# Side-chain swaps in a nanobody against a probable molybdenum cofactor guanylyltransferase

The target is a probable molybdenum cofactor guanylyltransferase from Bacillales.

Target sequence: MNATAIILAGGKSSRMGTNKALLPMDGKPNIELIKDQLTPFFSDIIVVTNDFEAYEFLKVPMVKDEYVGKGPLAGIHTGLKNSNTETNFFVACDMPFVSGELAQYLVSLCENYDAVVPNINGTLHPLFSVFKKETLPKIEQCLQAERLRIRDFLNEVAVLFVHENDIDPVLVGNIEKVFYNMNYPVDYEKARNWLKQ

Starting nanobody, numbered sequentially along the chain: QVQLVESGGGLVQAGGSLRLSCAASGSIPMIPGMGWYRQAPGKQREVVATSTWGGTTRYADSVKGRFTISRDNDKNTVDLQMNNLKPEDTADYYCRALFLISPGNFGRYWGQGTQVTVSS

A model of the two together, with the target as the first chain:
Amino acid sequence: MNATAIILAGGKSSRMGTNKALLPMDGKPNIELIKDQLTPFFSDIIVVTNDFEAYEFLKVPMVKDEYVGKGPLAGIHTGLKNSNTETNFFVACDMPFVSGELAQYLVSLCENYDAVVPNINGTLHPLFSVFKKETLPKIEQCLQAERLRIRDFLNEVAVLFVHENDIDPVLVGNIEKVFYNMNYPVDYEKARNWLKQ
Amino acid sequence: QVQLVESGGGLVQAGGSLRLSCAASGSIPMIPGMGWYRQAPGKQREVVATSTWGGTTRYADSVKGRFTISRDNDKNTVDLQMNNLKPEDTADYYCRALFLISPGNFGRYWGQGTQVTVSS
């Protein structure tokens, strides 16, 4: 295997008022839906979390942040550090409609780059992205210097940005749905409506 | 070596139906995306319908409600049921597939095409 899928479940859900990774989606917890979308395409799946008991039901390896309280860059650091593959796909638990097909396509583009990051309708999605394990020293430098924004890290590595027109139509049905983020309760209701379609 | 073989094209009167079939051959374990494109004389090739491995489908606006894409992941086939055909549906129809050869390694393939002619 030349890629691992890593689900980031370490953040606080303060704007949602509850743990968005565990919100019911199609009769199962949201994070389980995400795992199920990735399972046909990745033989290795890791969850980054600070609450192993909450996610034990997933029956996948779990890893804890080394840089506690340092945001999503700390989650990427821990995922890369504990992966056994050079190339790694990351997805945040607030993206319920992750496409495993698209994830593998992004991995395929990472041969000559340190990272592959979607730029969809002008919005970067660094938590639906591919990072090489060899970027760990740069991430550690950023974390140690309290440069916690992922954009600051991206400025120090070779990034391929992937726009909507770079994606073969046969890989995704609704690109807006795939990149949808659940940040507020209204976003959860919209996501549930898409599940009915 | 991978091949996409289309069948089911032909001549049909307006209002009629055809079913196109595309079969992928070779030892390919996974096909993340399959679909149908068409190219009318003097026009660019355009997407008609697509289907992901996971079952998500998409249709061009001009065919919604008339065409239905279906896929069999066990047989590696994708079919296009075309109902209520119109003369403007006349085109060469092409199967498109992206094969996952190994993790992170995609093959991109077109079929040779099958002609659909809709007479008035």

Every structure here is a computer model, and every effect on binding is predicted from those models rather than measured.

## Round 1: glutamine in place of Gly104

Compared with the starting design, does glutamine in place of the binder's Gly104 improve predicted binding? No, it declines sharply.

In CDR3, this glycine's backbone hydrogen-bonds to the target's Gln104. The variant cannot be placed on the target with confidence. Glycine may allow a backbone shape or close approach that glutamine prevents.

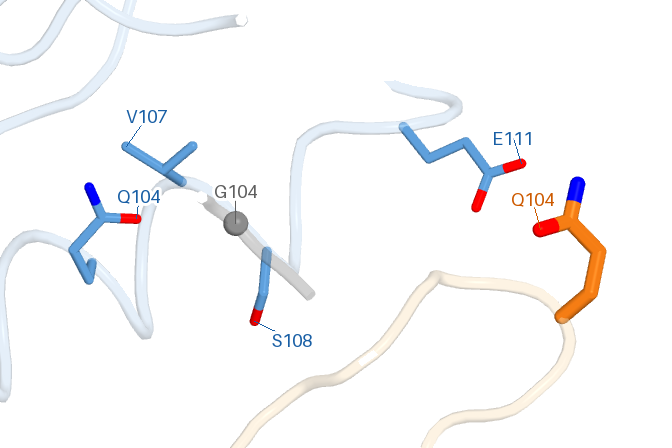
Glutamine (orange) in place of Gly104 (gray), laid onto the earlier pose, with the target's Gln104, Val107, Ser108 and Glu111 (blue). These views use one predicted model apiece and draw its polar contacts as dashes; only those that persist from model to model count as bonds in the text.

## Round 2: proline in place of Arg58

Is predicted binding impaired by proline in place of the binder's Arg58? Yes, severely.

Both residues rest against the target's Gly173, so contacts do not explain the loss. Proline restricts the backbone and lacks an amide hydrogen, which may distort this part of CDR2.

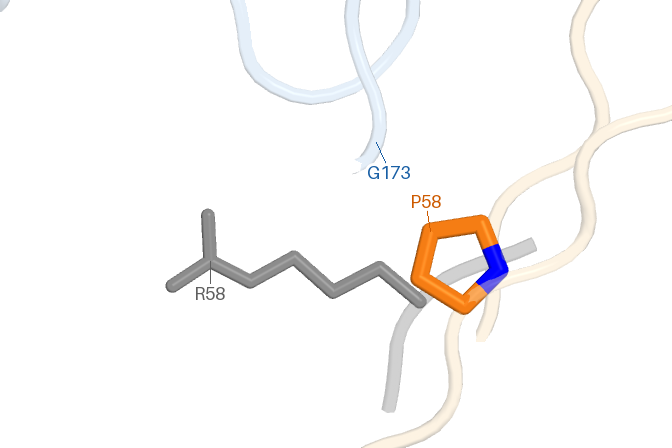
Proline in place of Arg58, with the target's Gly173.

## Round 3: glycine in place of Leu98

Should glycine in place of the binder's Leu98 count as a predicted gain in binding? No, it is a large loss.

This CDR3 leucine nestles against the target's Asp168, Val170 and Leu171, and without it no reliable pose emerges. Removing the side chain probably leaves a cavity over a largely hydrophobic patch and loosens the loop.

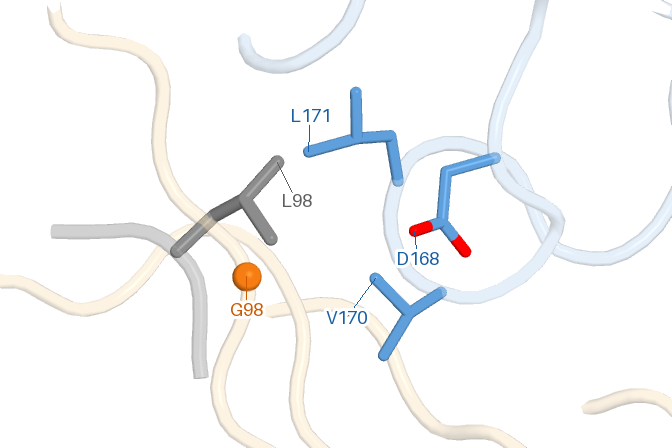
Glycine in place of Leu98, with the target's Asp168, Val170 and Leu171.

## Round 4: histidine in place of Thr50

Does histidine in place of the binder's Thr50 favour or disfavour modelled binding? It disfavours it.

In CDR2, threonine touches the target's Val170. Histidine keeps that contact and also touches Pro169, hydrogen-bonding to its backbone. Elsewhere, the binder's Arg108 gains a salt bridge to the target's Asp168, while the binder's Arg96 leaves Val170. The ring may force a rearrangement that costs more than the new bonds repay.

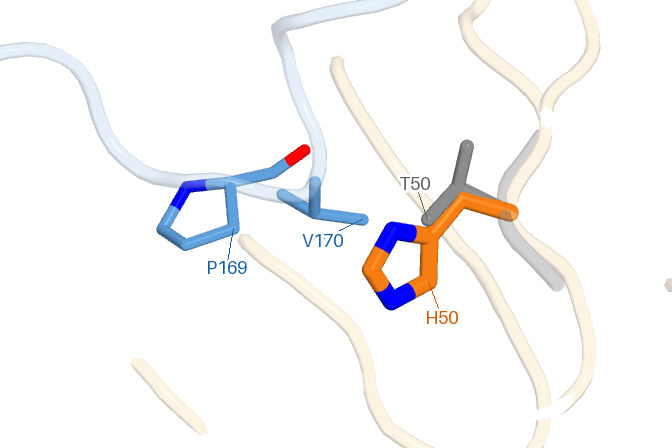
Histidine in place of Thr50, with the target's Pro169 and Val170.

## Round 5: lysine in place of Pro32

Against the current lead, still the starting design, is lysine in place of the binder's Pro32 expected to improve binding? No, it falls steeply.

This CDR1 proline lies against the target's Phe41 and Glu101, whereas the lysine variant's position is uncertain. A nearby glutamate might seem to invite a positive charge, but proline's compact, rigid ring probably fits better than a long, flexible chain.

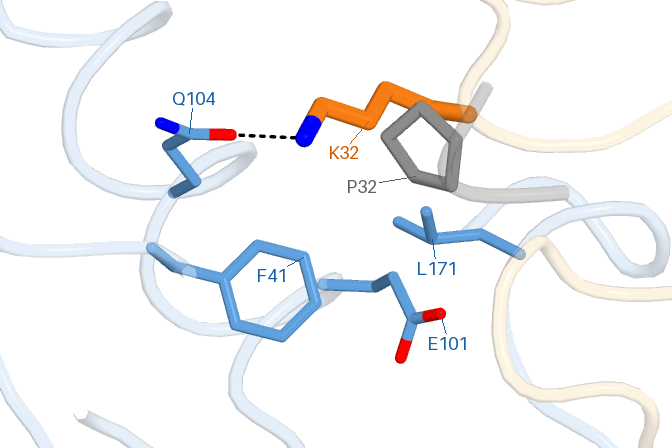
Lysine in place of Pro32, with the target's Phe41, Glu101, Gln104 and Leu171.

## Round 6: methionine in place of Thr50

Does methionine in place of the binder's Thr50 impair predicted binding? Yes, greatly.

Threonine's contact with the target's Val170 might suggest room for a greasier residue, yet methionine yields no dependable pose. Together with histidine, it points to a space too tight for larger side chains, polar or not.

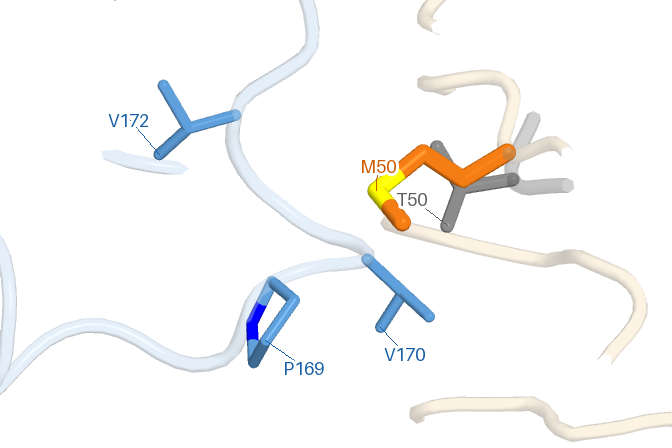
Methionine in place of Thr50, with the target's Pro169, Val170 and Val172.

## Round 7: phenylalanine in place of Arg108

Should phenylalanine in place of the binder's Arg108 be considered a gain-of-binding swap? No, it is predicted to lose binding.

This CDR3 arginine only grazes the target's Tyr105, and phenylalanine makes fuller contact with it. Packing therefore does not explain the decline. Positive charge may matter here, near the target's Asp168.

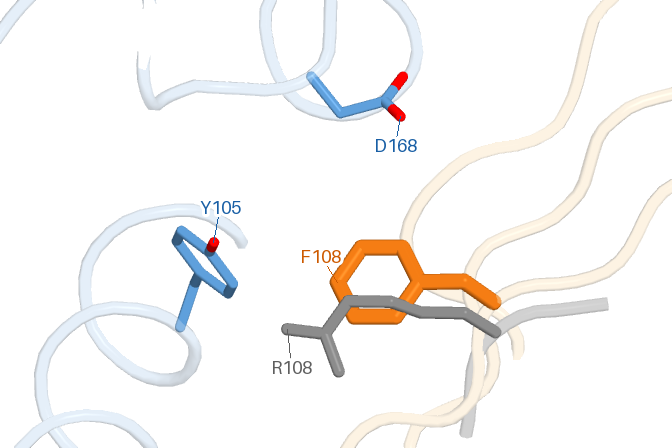
Phenylalanine in place of Arg108, with the target's Tyr105 and Asp168.

## Round 8: serine in place of Arg58

How does serine in place of the binder's Arg58 affect predicted binding? It favours binding, and this design becomes the current lead.

Serine keeps arginine's contact with the target's Gly173 and adds a hydrogen bond to its backbone. A small polar side chain plausibly suits this close approach, without proline's backbone constraints.

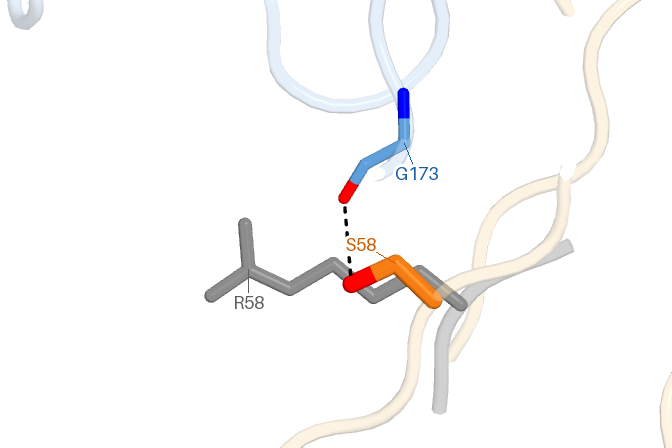
Serine in place of Arg58, with the target's Gly173.

## Round 9: tyrosine in place of Trp53 and serine in place of Gly54

Compared with the current lead, do tyrosine in place of the binder's Trp53 and serine in place of its Gly54 improve modelled binding? Yes, and both are carried forward alongside Ser58.

Tryptophan lies against the target's Phe41, while tyrosine covers both Phe41 and Pro40. Both CDR2 positions keep their backbone hydrogen bonds to the target's Glu101, and serine's hydroxyl adds another. Either change could help, but because they arrive together, neither can be credited alone.

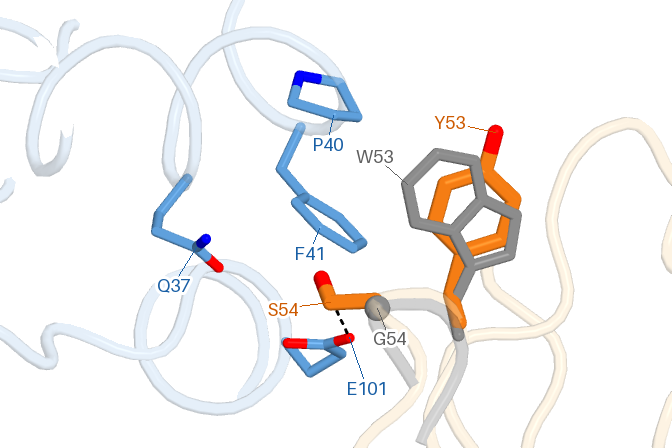
Tyrosine in place of Trp53 and serine in place of Gly54, with the target's Gln37, Pro40, Phe41 and Glu101.

## Round 10: lysine in place of Tyr53

Is binding expected to suffer with lysine in place of the binder's Tyr53? Yes, heavily.

The backbone hydrogen bond to the target's Glu101 survives, but the contacts with Pro40 and Phe41 disappear. Those nonpolar rings seem to need a broad surface that lysine does not supply.

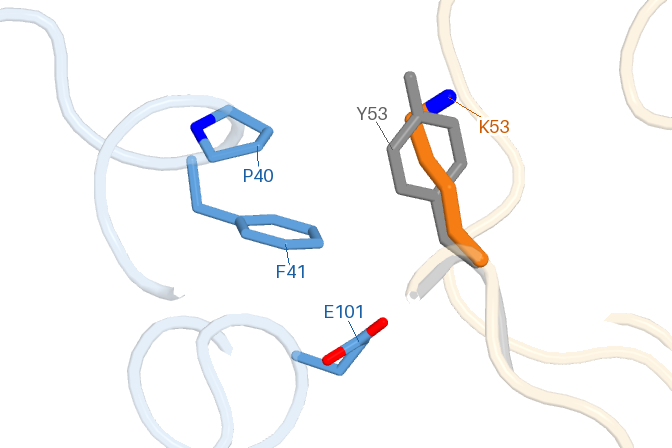
Lysine in place of Tyr53, with the target's Pro40, Phe41 and Glu101.

## Round 11: tyrosine in place of Asn105

Is tyrosine in place of the binder's Asn105 a predicted gain? No, it is about neutral, and the current lead keeps asparagine.

Either residue merely brushes the target's Ser108. This CDR3 position appears to sit at the rim, where a larger ring finds little to grip.

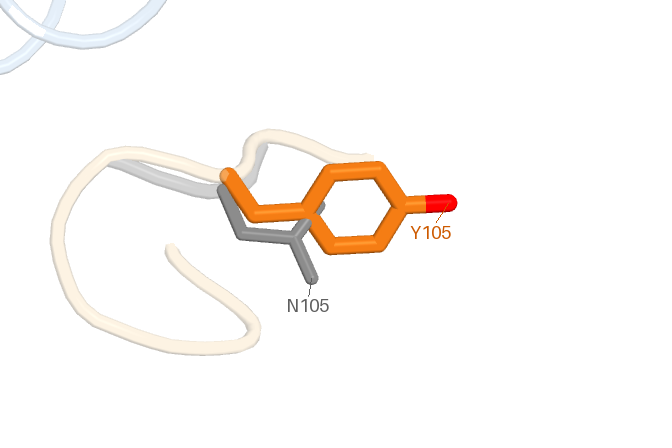
Tyrosine in place of Asn105, with no target residue close enough to draw.

## Round 12: isoleucine in place of Leu100

Does isoleucine in place of the binder's Leu100 favour or disfavour computed binding? It disfavours it.

In the current lead, this CDR3 leucine lightly touches the target's Phe41 and Gln104. Isoleucine sits more firmly against Gln104 but misses Phe41. These small shifts give no clear explanation, though branching nearer the backbone may suit the loop less well.

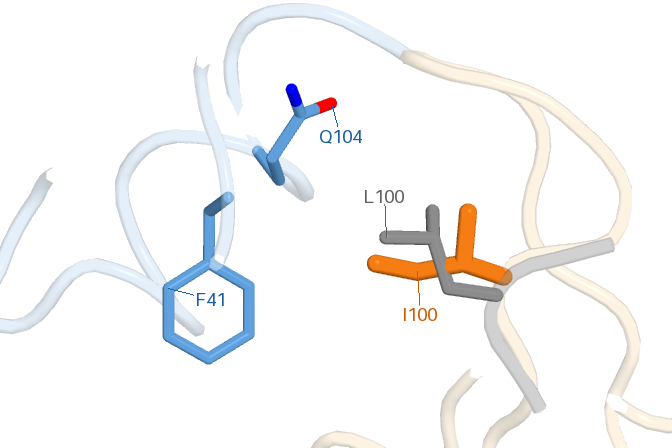
Isoleucine in place of Leu100, with the target's Phe41 and Gln104.

## Round 13: glutamate in place of Tyr53

Relative to the current lead, does glutamate in place of the binder's Tyr53 improve predicted binding? No, it drops a long way.

Like lysine, glutamate keeps the backbone bond to the target's Glu101 but gives up Pro40 and Phe41. The binder's Pro32 also loses touch with Phe41. Since both charges fare poorly, lost aromatic packing is the likelier shared cause.

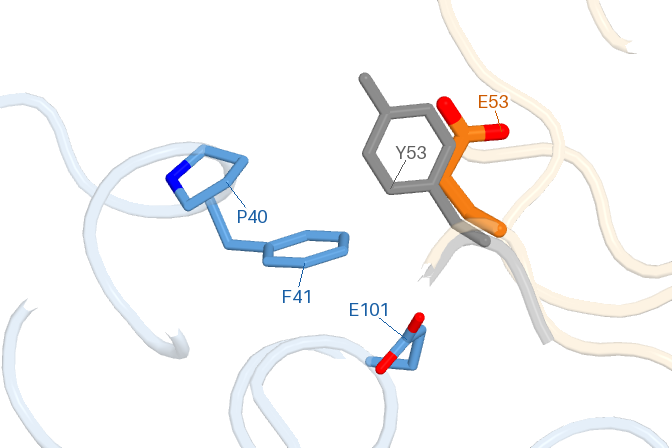
Glutamate in place of Tyr53, with the target's Pro40, Phe41 and Glu101.

## Round 14: histidine in place of Pro103

Is modelled binding impaired by histidine in place of the binder's Pro103? No, it is roughly preserved, and the current lead stands.

This CDR3 proline shares a backbone-to-backbone hydrogen bond with the target's Met1, whereas histidine only skims the target's Glu111. The binder's Ser58 and Gly104 lose their hydrogen bonds to the target's Gly173 and Gln104, while its Thr52 gains one to Glu101. The changes may offset each other, or the lost bonds may contribute little.

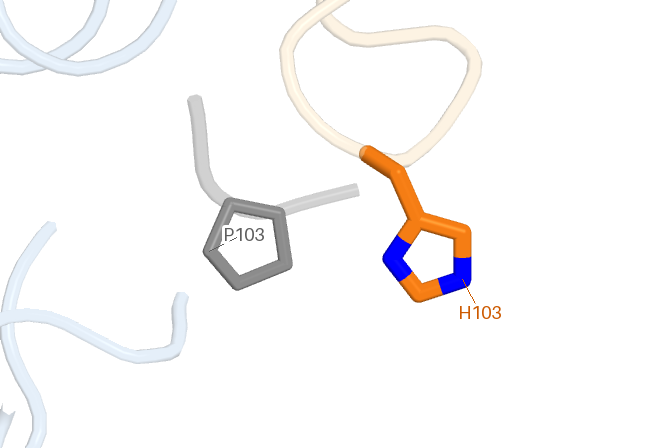
Histidine in place of Pro103, with the old binder laid onto the new pose and no target residue close enough to draw.

## Round 15: lysine in place of Arg108

Should lysine in place of the binder's Arg108 count as a gain-of-binding swap? Yes, it is predicted to gain binding, and it is kept.

Arginine in the current lead hydrogen-bonds to the target's Tyr105, and lysine does too. Meanwhile, the binder's Ser58 loses its bond to the target's Gly173, so contacts do not account for the improvement. Given phenylalanine's decline, this position may prefer a positive hydrogen-bond donor, with slimmer lysine fitting better.

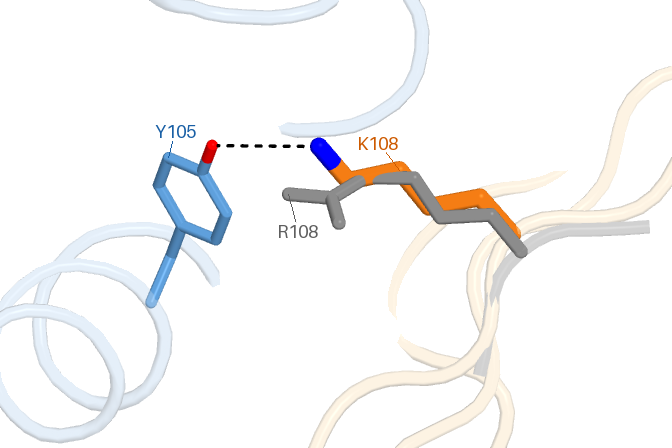
Lysine in place of Arg108, with the target's Tyr105.

## The final design

The best design carries Tyr53, Ser54, Ser58 and Lys108. It is predicted to bind far better than the starting nanobody, with a confidently modelled interface.

Final sequence: QVQLVESGGGLVQAGGSLRLSCAASGSIPMIPGMGWYRQAPGKQREVVATSTYSGTTSYADSVKGRFTISRDNDKNTVDLQMNNLKPEDTADYYCRALFLISPGNFGKYWGQGTQVTVSS

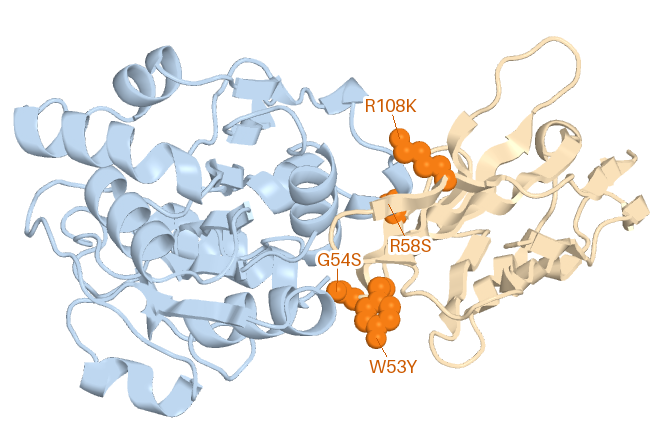
The final complex, with the target pale blue, the binder pale orange and the side chains that differ from the start as orange spheres.

## What this target wants

At the target's Pro40 and Phe41, the predictions favour nonpolar cover from the binder's Met30, Pro32 and an aromatic residue at 53. Next door, the target's Glu101 takes hydrogen bonds from the backbone of binder positions 53 and 54 and from Ser54's hydroxyl.

Along the target's Asp168 to Gly173, they favour leucine at binder position 98, compact threonine at 50 and small, polar serine at 58. The binder's Arg96 and Tyr37, never varied, meet Asp168 with a salt bridge and a hydrogen bond.

On the target helix bearing Gln104, Tyr105 and Ser108, the favoured binder residues are leucine at 100, glycine at 104 and lysine at 108, with the unvaried Phe106 lying across all three target residues. Binder positions 103 and 105 each tolerate the one swap tried.

The predictions argue most strongly against charge at binder position 53, lysine at 32, methionine at 50, proline at 58, glycine at 98 and glutamine at 104. Histidine at 50, isoleucine at 100 and phenylalanine at 108 also carry a predicted cost, even though each makes a new or fuller contact.